The surface covered by this antibody Fv is a patch of helix and neighbouring loops on a polyhydroxyalkanoic acid synthase from Myxococcia, possibly a single domain of the enzyme. It mixes nonpolar side chains with lysines and arginines.

Target: MADIVLNRTHAFPLDIAKAKMARMVESFKNKNPGFVDNVSWAEDGCSAAATGKMFDSRFKVSESTFGVEVDLKGFAAKLAKGMAQSRLERTVAEEFPV

Starting design: VH: QVQLQESGPGLVAPSQSLSITCTVSGFSLDDFFINWVRQPPGKGLEWLGMILNDGTTLYNSALKSRLSISKDNSKSQVFLKMNSLHTDDTARYYCARLELTIIDYWGQGTTLTVSS VL: DIVLTQSPASLSASVGETVTITCRASGNVDYIGAWYQQKQGKSPQLLVYYADNLADGVPSRFSGSGSGTQYSLKINSLQPEDFGSYYCQHLDGSTFTFGGGTKLEIK

Computed backbone of the complex, before any changes:
């Protein structure tokens, strides 16, 4: 089971939901240069993986759902889990309000 | 602009208690951990403790019995308290922001002198 | 608790030389270290994070490397403004630890 799992339903058109996910992934990458080693996108833009030395993450969006999973690597990264989860919850709530 | 600024009493007598306030700006205490670090004159850095974004505290085991860290997120302030001061506690005291596992910003520090 | 041993404790070098400072952890660590620079009378500043990433504004003559229990900071073409103290750092479990420091003096 991933260390952090967030799922939301949404009512946006898929193209809008994909743009929201892309904004979230780009913001995640830009916030702390050096923590993200790689970002890869599926051809349809409906899923992405962002990985680094301290984490692996997987973003997915569908016509009605958004999901993200994060695995934290190493003991020190797991200490920071609460901070990472709080930040991710806030970002998700801004882009995909309930 | 991320900023941290320490404010303390400057001079304190032995056996008294220390209270230092760290005031932060440019970020939320909900999103970051805050460390306390001290540096005695001419010596290296010594970690004192940290407060996590959820209020959980961790302390240097050698000093744990004398330390208390707390915060007030609404005032953007973090507090360090240390009891039973000795002259060996004379040092510059820093608060510093922890981004995950590294300190990315330091305050200017405030000097505490413990002397009669 | 993990102990970080920095070598050398002090170092004198001339402008233009290349110097290397090492940090050894007493046990294997999950986190690859950070390096801080402290100029005399100033607060420490982040120099290198996650072993080999330069902090914003840090000149490219600085580089970090290492894994497991050994980490290094290298300064190519040493400049007068590089003198000061350097500290490695590790966070393991509930312990935040600094190395003992390396004082770099410019001849």
């Amino acid at each position: 089971m991933a260390d952090i799992v967030l799922n939301r339903t949404h009512a946006f058109p898929l193209d809008i939901a994909k743009a929201k996910m892309a904004r979230m992934v780009e913001s995640f990458k830009n916030k702390n240069p050096g923590f993200v080693d790689n970002v890869s996108w599926a051809e349809d833009g409906c899923s992405a993986a962002a990985t680094g030395k301290m984490f692996d993450s997987r973003f997915k969006v569908s016509e009605s759902t958004f999901g993200v999973e994060v695995d934290l690597k190493g003991f020190a990264a797991k200490l920071a889990k609460g901070m990472a989860q709080s930040r991710l919850e806030r970002t998700v709530a801004e882009e995909f309000p309930v | 602009q991320v900023q941290l600024q320490e404010s303390g009493p400057g001079l304190v007598a032995p056996s008294q208690s220390l209270s230092i306030t760290c005031t932060v700006s440019g970020f939320s205490l909900d999103d970051f951990f805050i460390n306390w670090v001290r540096q005695p004159p001419g010596k290296g850095l010594e970690w004192l403790g940290m407060i996590l974004n959820d209020g959980t505290t961790l302390y240097n085991s050698a000093l744990k019995s004398r330390l208390s860290i707390s915060k007030d997120n609404s005032k953007s302030q973090v507090f360090l308290k240390m009891n039973s001061l000795h002259t060996d506690d004379t040092a510059r005291y820093y608060c510093a922001r922890l981004e995950l596992t590294i300190i990315d910003y330091w305050g200017q520090g405030t000097t505490l002198t413990v002397s009669s | 608790d993990i102990v970080l041993t920095q070598s050398p404790a002090s170092l004198s070098a001339s402008v233009g030389e290349t110097v290397t400072i090492t940090c050894r952890a007493s046990g294997n660590v999950d986190y690859i270290g950070a390096w801080y620079q402290q100029k005399q009378g100033k607060s420490p500043q982040l120099l290198v994070y996650y072993a080999d990433n330069l902090a914003d504004g840090v000149p490219s003559r600085f580089s970090g490397s290492g894994s497991g229990t050994q980490y290094s900071l290298k300064i190519n073409s040493l400049q007068p403004e590089d003198f000061g103290s350097y500290y490695c750092q590790h966070l393991d479990g509930s312990t935040f630890t600094f190395g003992g420091g390396t004082k770099l003096e410019i001849k």

All structures and binding changes here are computational predictions, not measurements. Binder residues carry VH or VL and are numbered sequentially along each chain; other residues are the target's. Each mutant is compared with the running best, initially the starting design.

VH Phe32 rests against Arg87, VH Ile102 has no steady contact, and VL Leu91 touches Ala76 and Leu79. Is VH F32L/VH I102G/VL L91T expected to enhance or reduce affinity? It is expected to reduce it, and the mutant cannot be placed reliably on the target. Smaller side chains may give up packing, but no single edit can be blamed.

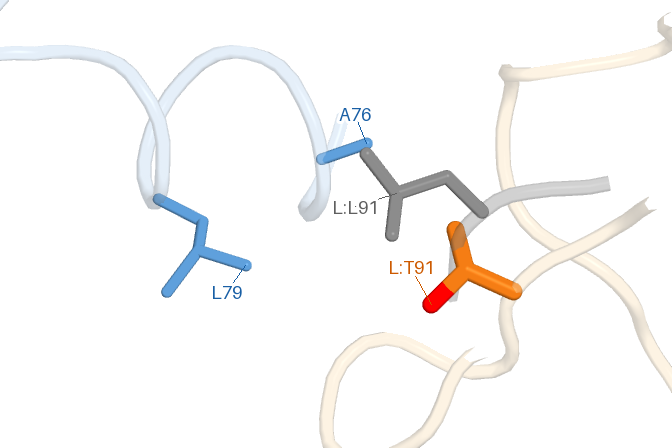
VL L91T beside target Ala76 and Leu79, with the old side chain gray, the new one orange and target residues blue. Only one of the repeated predictions is pictured each time, with dashes for its possible hydrogen bonds; only those that persist from model to model count as bonds in the text.

VH Asp31, in CDR-H1, forms a salt bridge with Arg90 and a backbone hydrogen bond to Arg87. How does VH D31Y change predicted affinity? It probably lowers it. No trustworthy binding mode emerges, perhaps because this design depends on the charge pair.

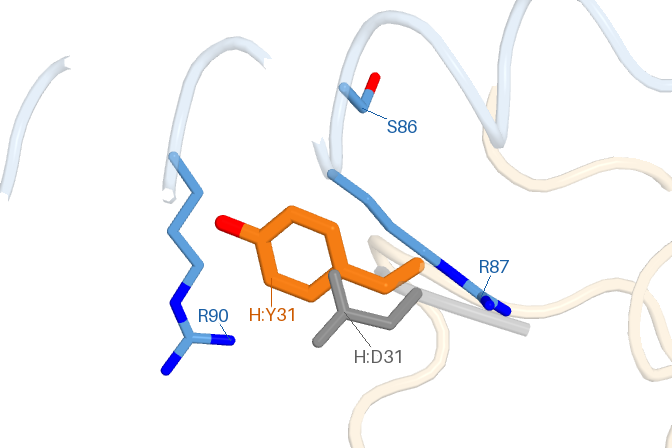
VH D31Y beside target Ser86, Arg87 and Arg90.

VL Tyr50, in CDR-L2, lies against Lys53 and Met54. Would dropping VL Y50R from the panel mean missing a better binder? No, predicted binding declines, and the mutant's placement is uncertain. Arginine would put positive charge near Lys53, plausibly a poor trade for the ring.

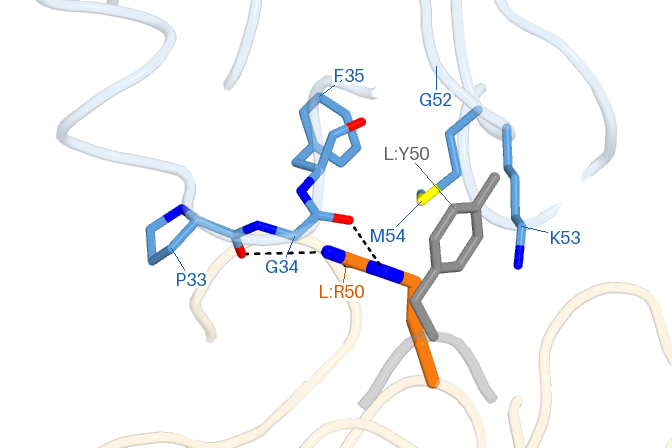
VL Y50R beside target Pro33 to Phe35 and Gly52 to Met54.

VH Leu98, in CDR-H3, only grazes Met83. Is VH L98H expected to strengthen or weaken binding? Neither is expected. Histidine also just brushes Met83, suggesting a peripheral position, and a new contact between VL Tyr31 and Met54 brings no clear benefit.

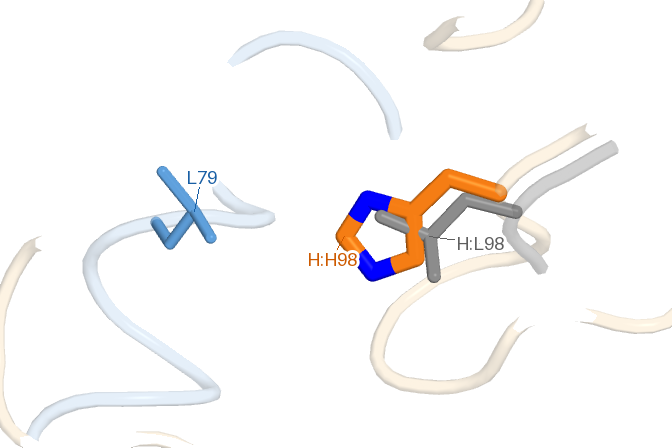
VH L98H near target Leu79.

VH Phe33, in CDR-H1, packs against Ala80 and Met83. What does VH F33Y do to predicted affinity? It probably raises it, and this mutant becomes the running best. Tyrosine keeps both contacts, takes up packing on Leu79 as VH Leu58 loses it, and hydrogen-bonds to the backbone of Leu79 and Met83. VH Asn53 also gains a bond to the Gly82 backbone. The added hydroxyl likely anchors a ring that already fits the helix.

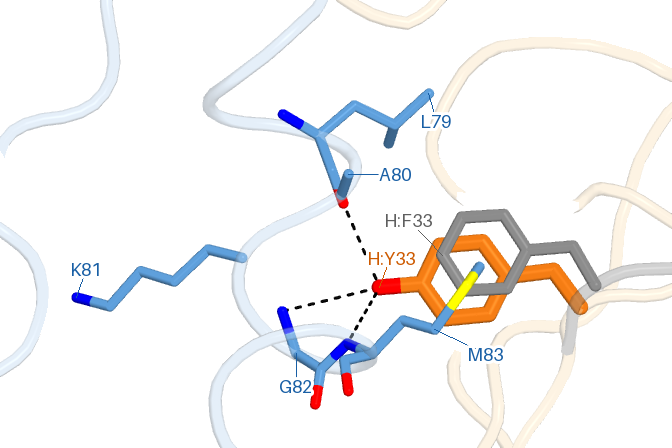
VH F33Y beside target Leu79 to Met83.

VH Phe32 leans on Arg87. Would skipping VH F32Y cost a better binder? No, it is predicted to bind about the same. Tyrosine packs there too, with no evident partner for its hydroxyl, while VH Asp31 loses its backbone bond to Arg87.

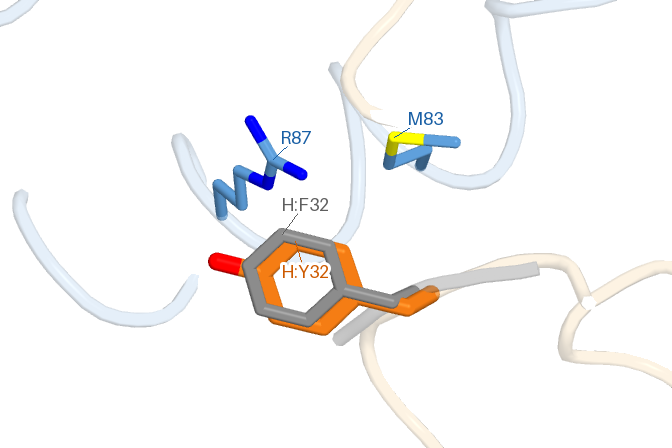
VH F32Y beside target Met83 and Arg87.

VL Phe96, in CDR-L3, hardly reaches Leu79. Should VL F96S enhance or reduce affinity? It is expected to do neither. Serine makes no lasting contact and VL Leu91 slips off Ala76, so the ring seems to contribute little.

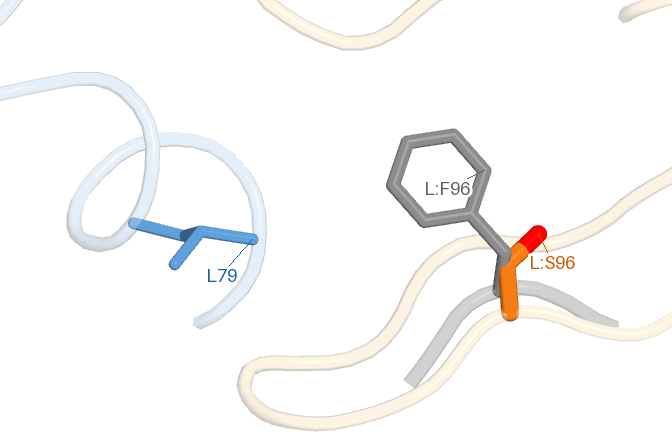
VL F96S near target Leu79.

VH Asp31 still pairs with Arg90 and bonds to Arg87. How does VH D31T change predicted affinity? It probably lowers it, leaving no dependable model of the complex. Threonine lacks the charge and may be too short to compensate by packing.

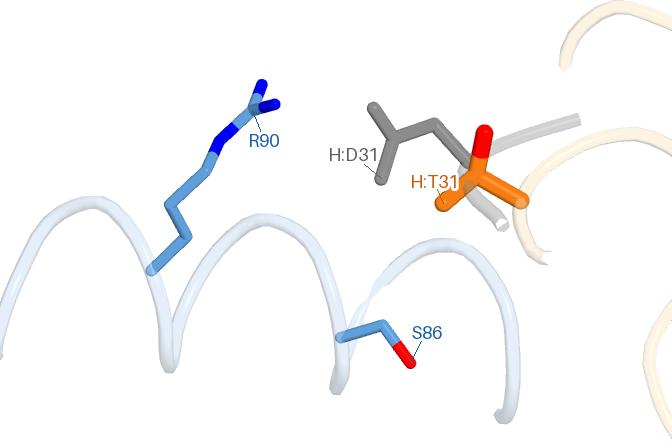
VH D31T beside target Ser86 and Arg90.

Alongside those VH Asp31 contacts, VL Ile32 touches Met54, and VL Tyr50 now covers Gly34, Phe35 and Met54. Would leaving out VH D31E/VL I32Y/VL Y50I mean missing a better binder? No, predicted binding is about level. VH Glu31 keeps the salt bridge but not the backbone bond, VL Tyr32 meets Met54, and VL Ile50 touches Phe35 and Lys53. VL Tyr49 shifts its backbone partner from Pro33 to Gly34. Charge and packing largely survive, though individual gains and losses could cancel.

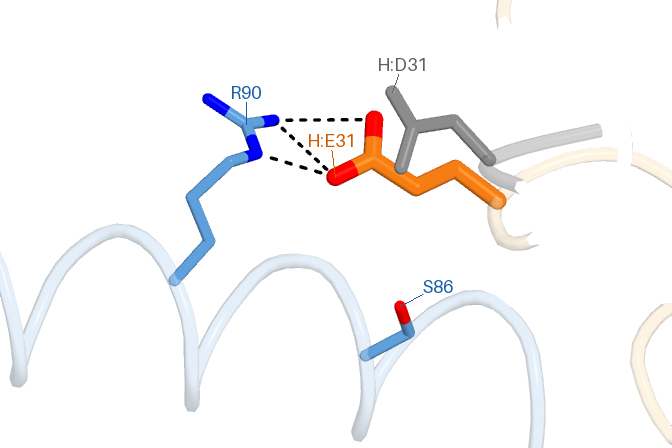
VH D31E beside target Ser86 and Arg90.

VH Leu98 remains at the fringe of Met83. Is VH L98V expected to help or hurt affinity? Neither is expected. Valine scarcely touches Met83, although VL Phe96 settles against Leu79. As with histidine, this position seems to matter little.

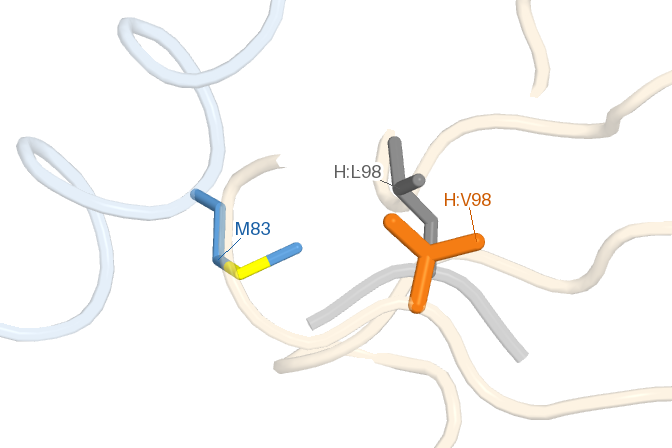
VH L98V near target Met83.

The running best, whose only edit is VH F33Y, retains the VH Asp31 bonds to Arg87 and Arg90. How does VH D31Y change predicted affinity here? It probably raises it, and the edit is carried forward. The ring spreads over Ser86, Arg87 and Arg90, the backbone bond to Arg87 persists, and VH Asn53 gains a hydrogen bond to Ser86. The same edit lowered predicted binding before VH F33Y, so VH Tyr33 may steady the loop enough for broad packing to replace the salt bridge.

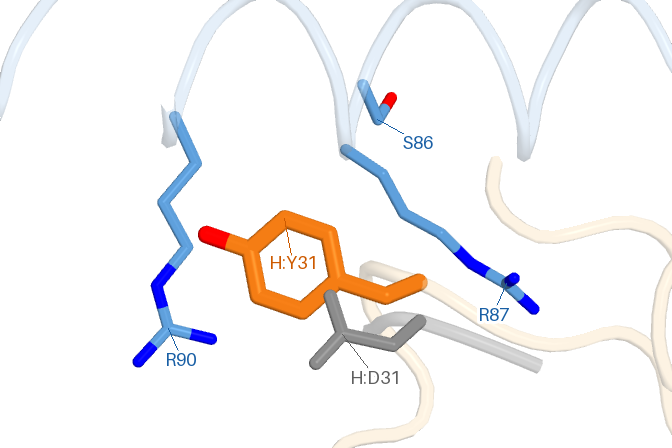
VH D31Y beside target Ser86, Arg87 and Arg90.

VH Tyr33 packs on Leu79, Ala80 and Met83 and now bonds to the backbone of Leu79, Gly82 and Met83. Would dropping VH Y33W mean missing a better binder? No, predicted binding falls steeply, and no convincing complex forms. Tryptophan lacks the hydroxyl and may be too bulky so close to the helix.

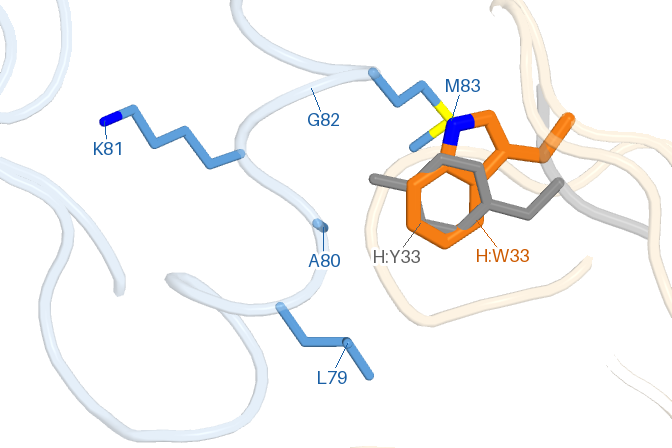
VH Y33W beside target Leu79 to Met83.

VH Phe32 contacts Arg87, VH Leu100 in CDR-H3 contacts Phe35, and VL Ile32 currently has no steady partner. Is VH F32Y/VH L100W/VL I32Y expected to enhance or reduce affinity? It is expected to enhance it, and all three edits join the running best. VH Tyr32 stays on Arg87. VH Trp100 spans Phe35, Met83 and Ala84 and hydrogen-bonds to Asn32. VL Tyr32 packs on Met54 and Ala76 and bonds to the Lys73 backbone, while VL Asp30 loses its hold on Phe75 and Ala76. The larger rings plausibly fill spare room, but their individual contributions are unresolved.

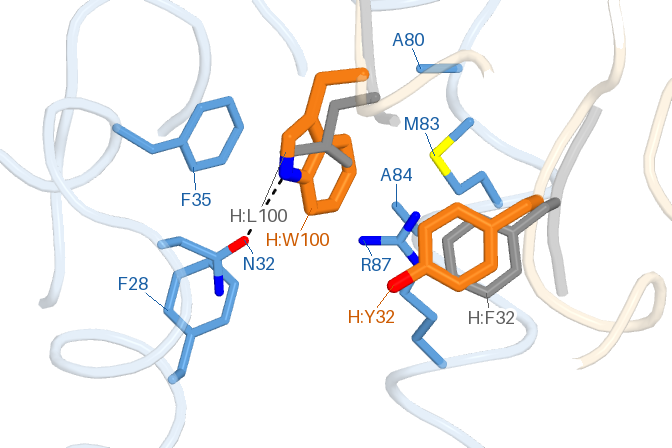
VH L100W and VH F32Y beside target Phe28, Asn32, Phe35, Ala80, Met83, Ala84 and Arg87.

VH Asp30 makes only glancing contact with Ser86. How does VH D30N change predicted affinity? It probably leaves it unchanged. Asparagine is equally marginal, suggesting that the charge does little here.

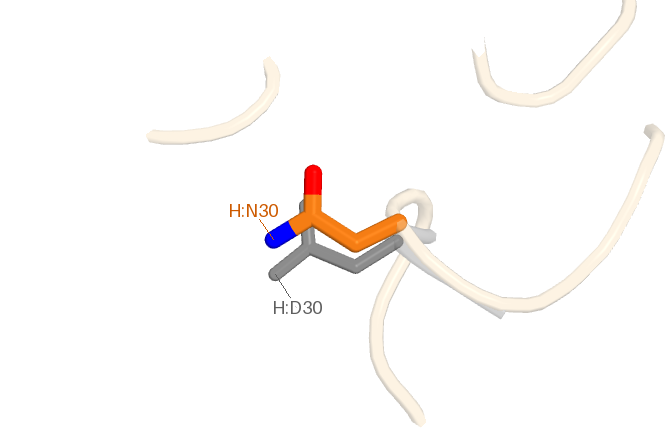
VH D30N, with no target residue close enough to draw.

VH Tyr33 retains its packing and backbone bonds along the helix. Would omitting VH Y33L cost a better binder? No, predicted binding drops sharply. Leucine keeps only the Met83 contact, and VH Trp100 loses its bond to Asn32 while picking up Met54, Leu72 and Ala80. Given the phenylalanine and tryptophan results, both tyrosine's shape and its hydroxyl appear to matter.

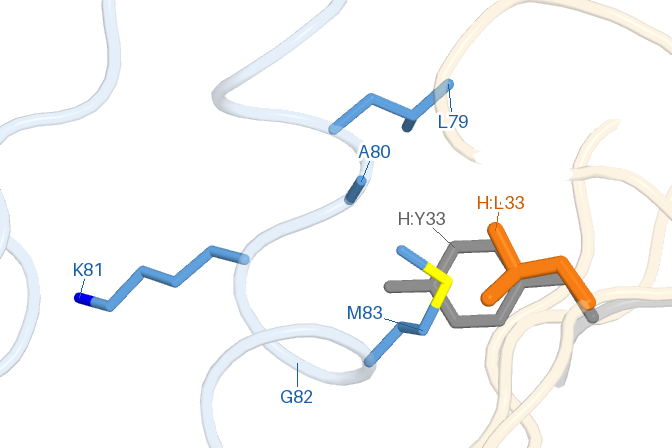
VH Y33L beside target Leu79 to Met83.

VH Glu99, in CDR-H3, forms a salt bridge with Arg87. Is VH E99D expected to enhance or reduce affinity? It is expected to enhance it, and the edit is kept. Aspartate makes the same bridge, so the contacts do not explain the gain; a shorter side chain may lose less freedom on pairing.

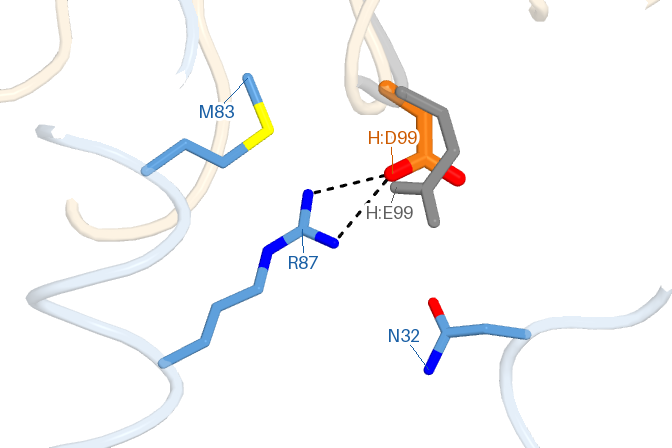
VH E99D beside target Asn32, Met83 and Arg87.

The overall best carries VH D31Y/F32Y/F33Y/E99D/L100W and VL I32Y. It is predicted to bind far better than the start, with a confidently modelled interface.

Final design: VH: QVQLQESGPGLVAPSQSLSITCTVSGFSLDYYYINWVRQPPGKGLEWLGMILNDGTTLYNSALKSRLSISKDNSKSQVFLKMNSLHTDDTARYYCARLDWTIIDYWGQGTTLTVSS VL: DIVLTQSPASLSASVGETVTITCRASGNVDYYGAWYQQKQGKSPQLLVYYADNLADGVPSRFSGSGSGTQYSLKINSLQPEDFGSYYCQHLDGSTFTFGGGTKLEIK

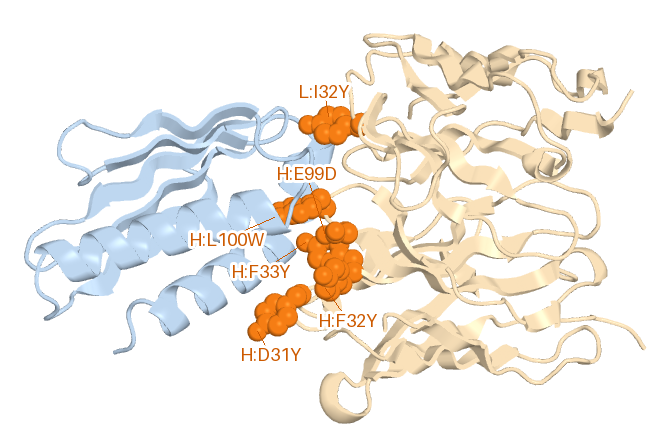
The whole final complex, with the target pale blue, the binder pale orange and side chains that differ from the start as orange spheres.

The predictions favor a binder that lays aromatic rings along the helix from Leu79 to Arg90. The clearest preference is tyrosine at VH 33, packing on the helix and bonding to its backbone. With that in place, tyrosine at VH 31 outdoes aspartate, and Arg87 is met by a ring at VH 32 and an acid at VH 99, preferably aspartate. Tryptophan at VH 100, against Phe28, Phe35 and Ala84, and tyrosine at VL 32, against Met54 and Ala76, are favored as part of a combination. VL Tyr50 and VL Leu91 supply further packing, while VH 30, VH 98 and VL 96 tolerate the edits tried. The predictions argue against leucine or tryptophan at VH 33, threonine at VH 31, arginine at VL 50, and giving up the Arg90 salt bridge before VH Tyr33 is present.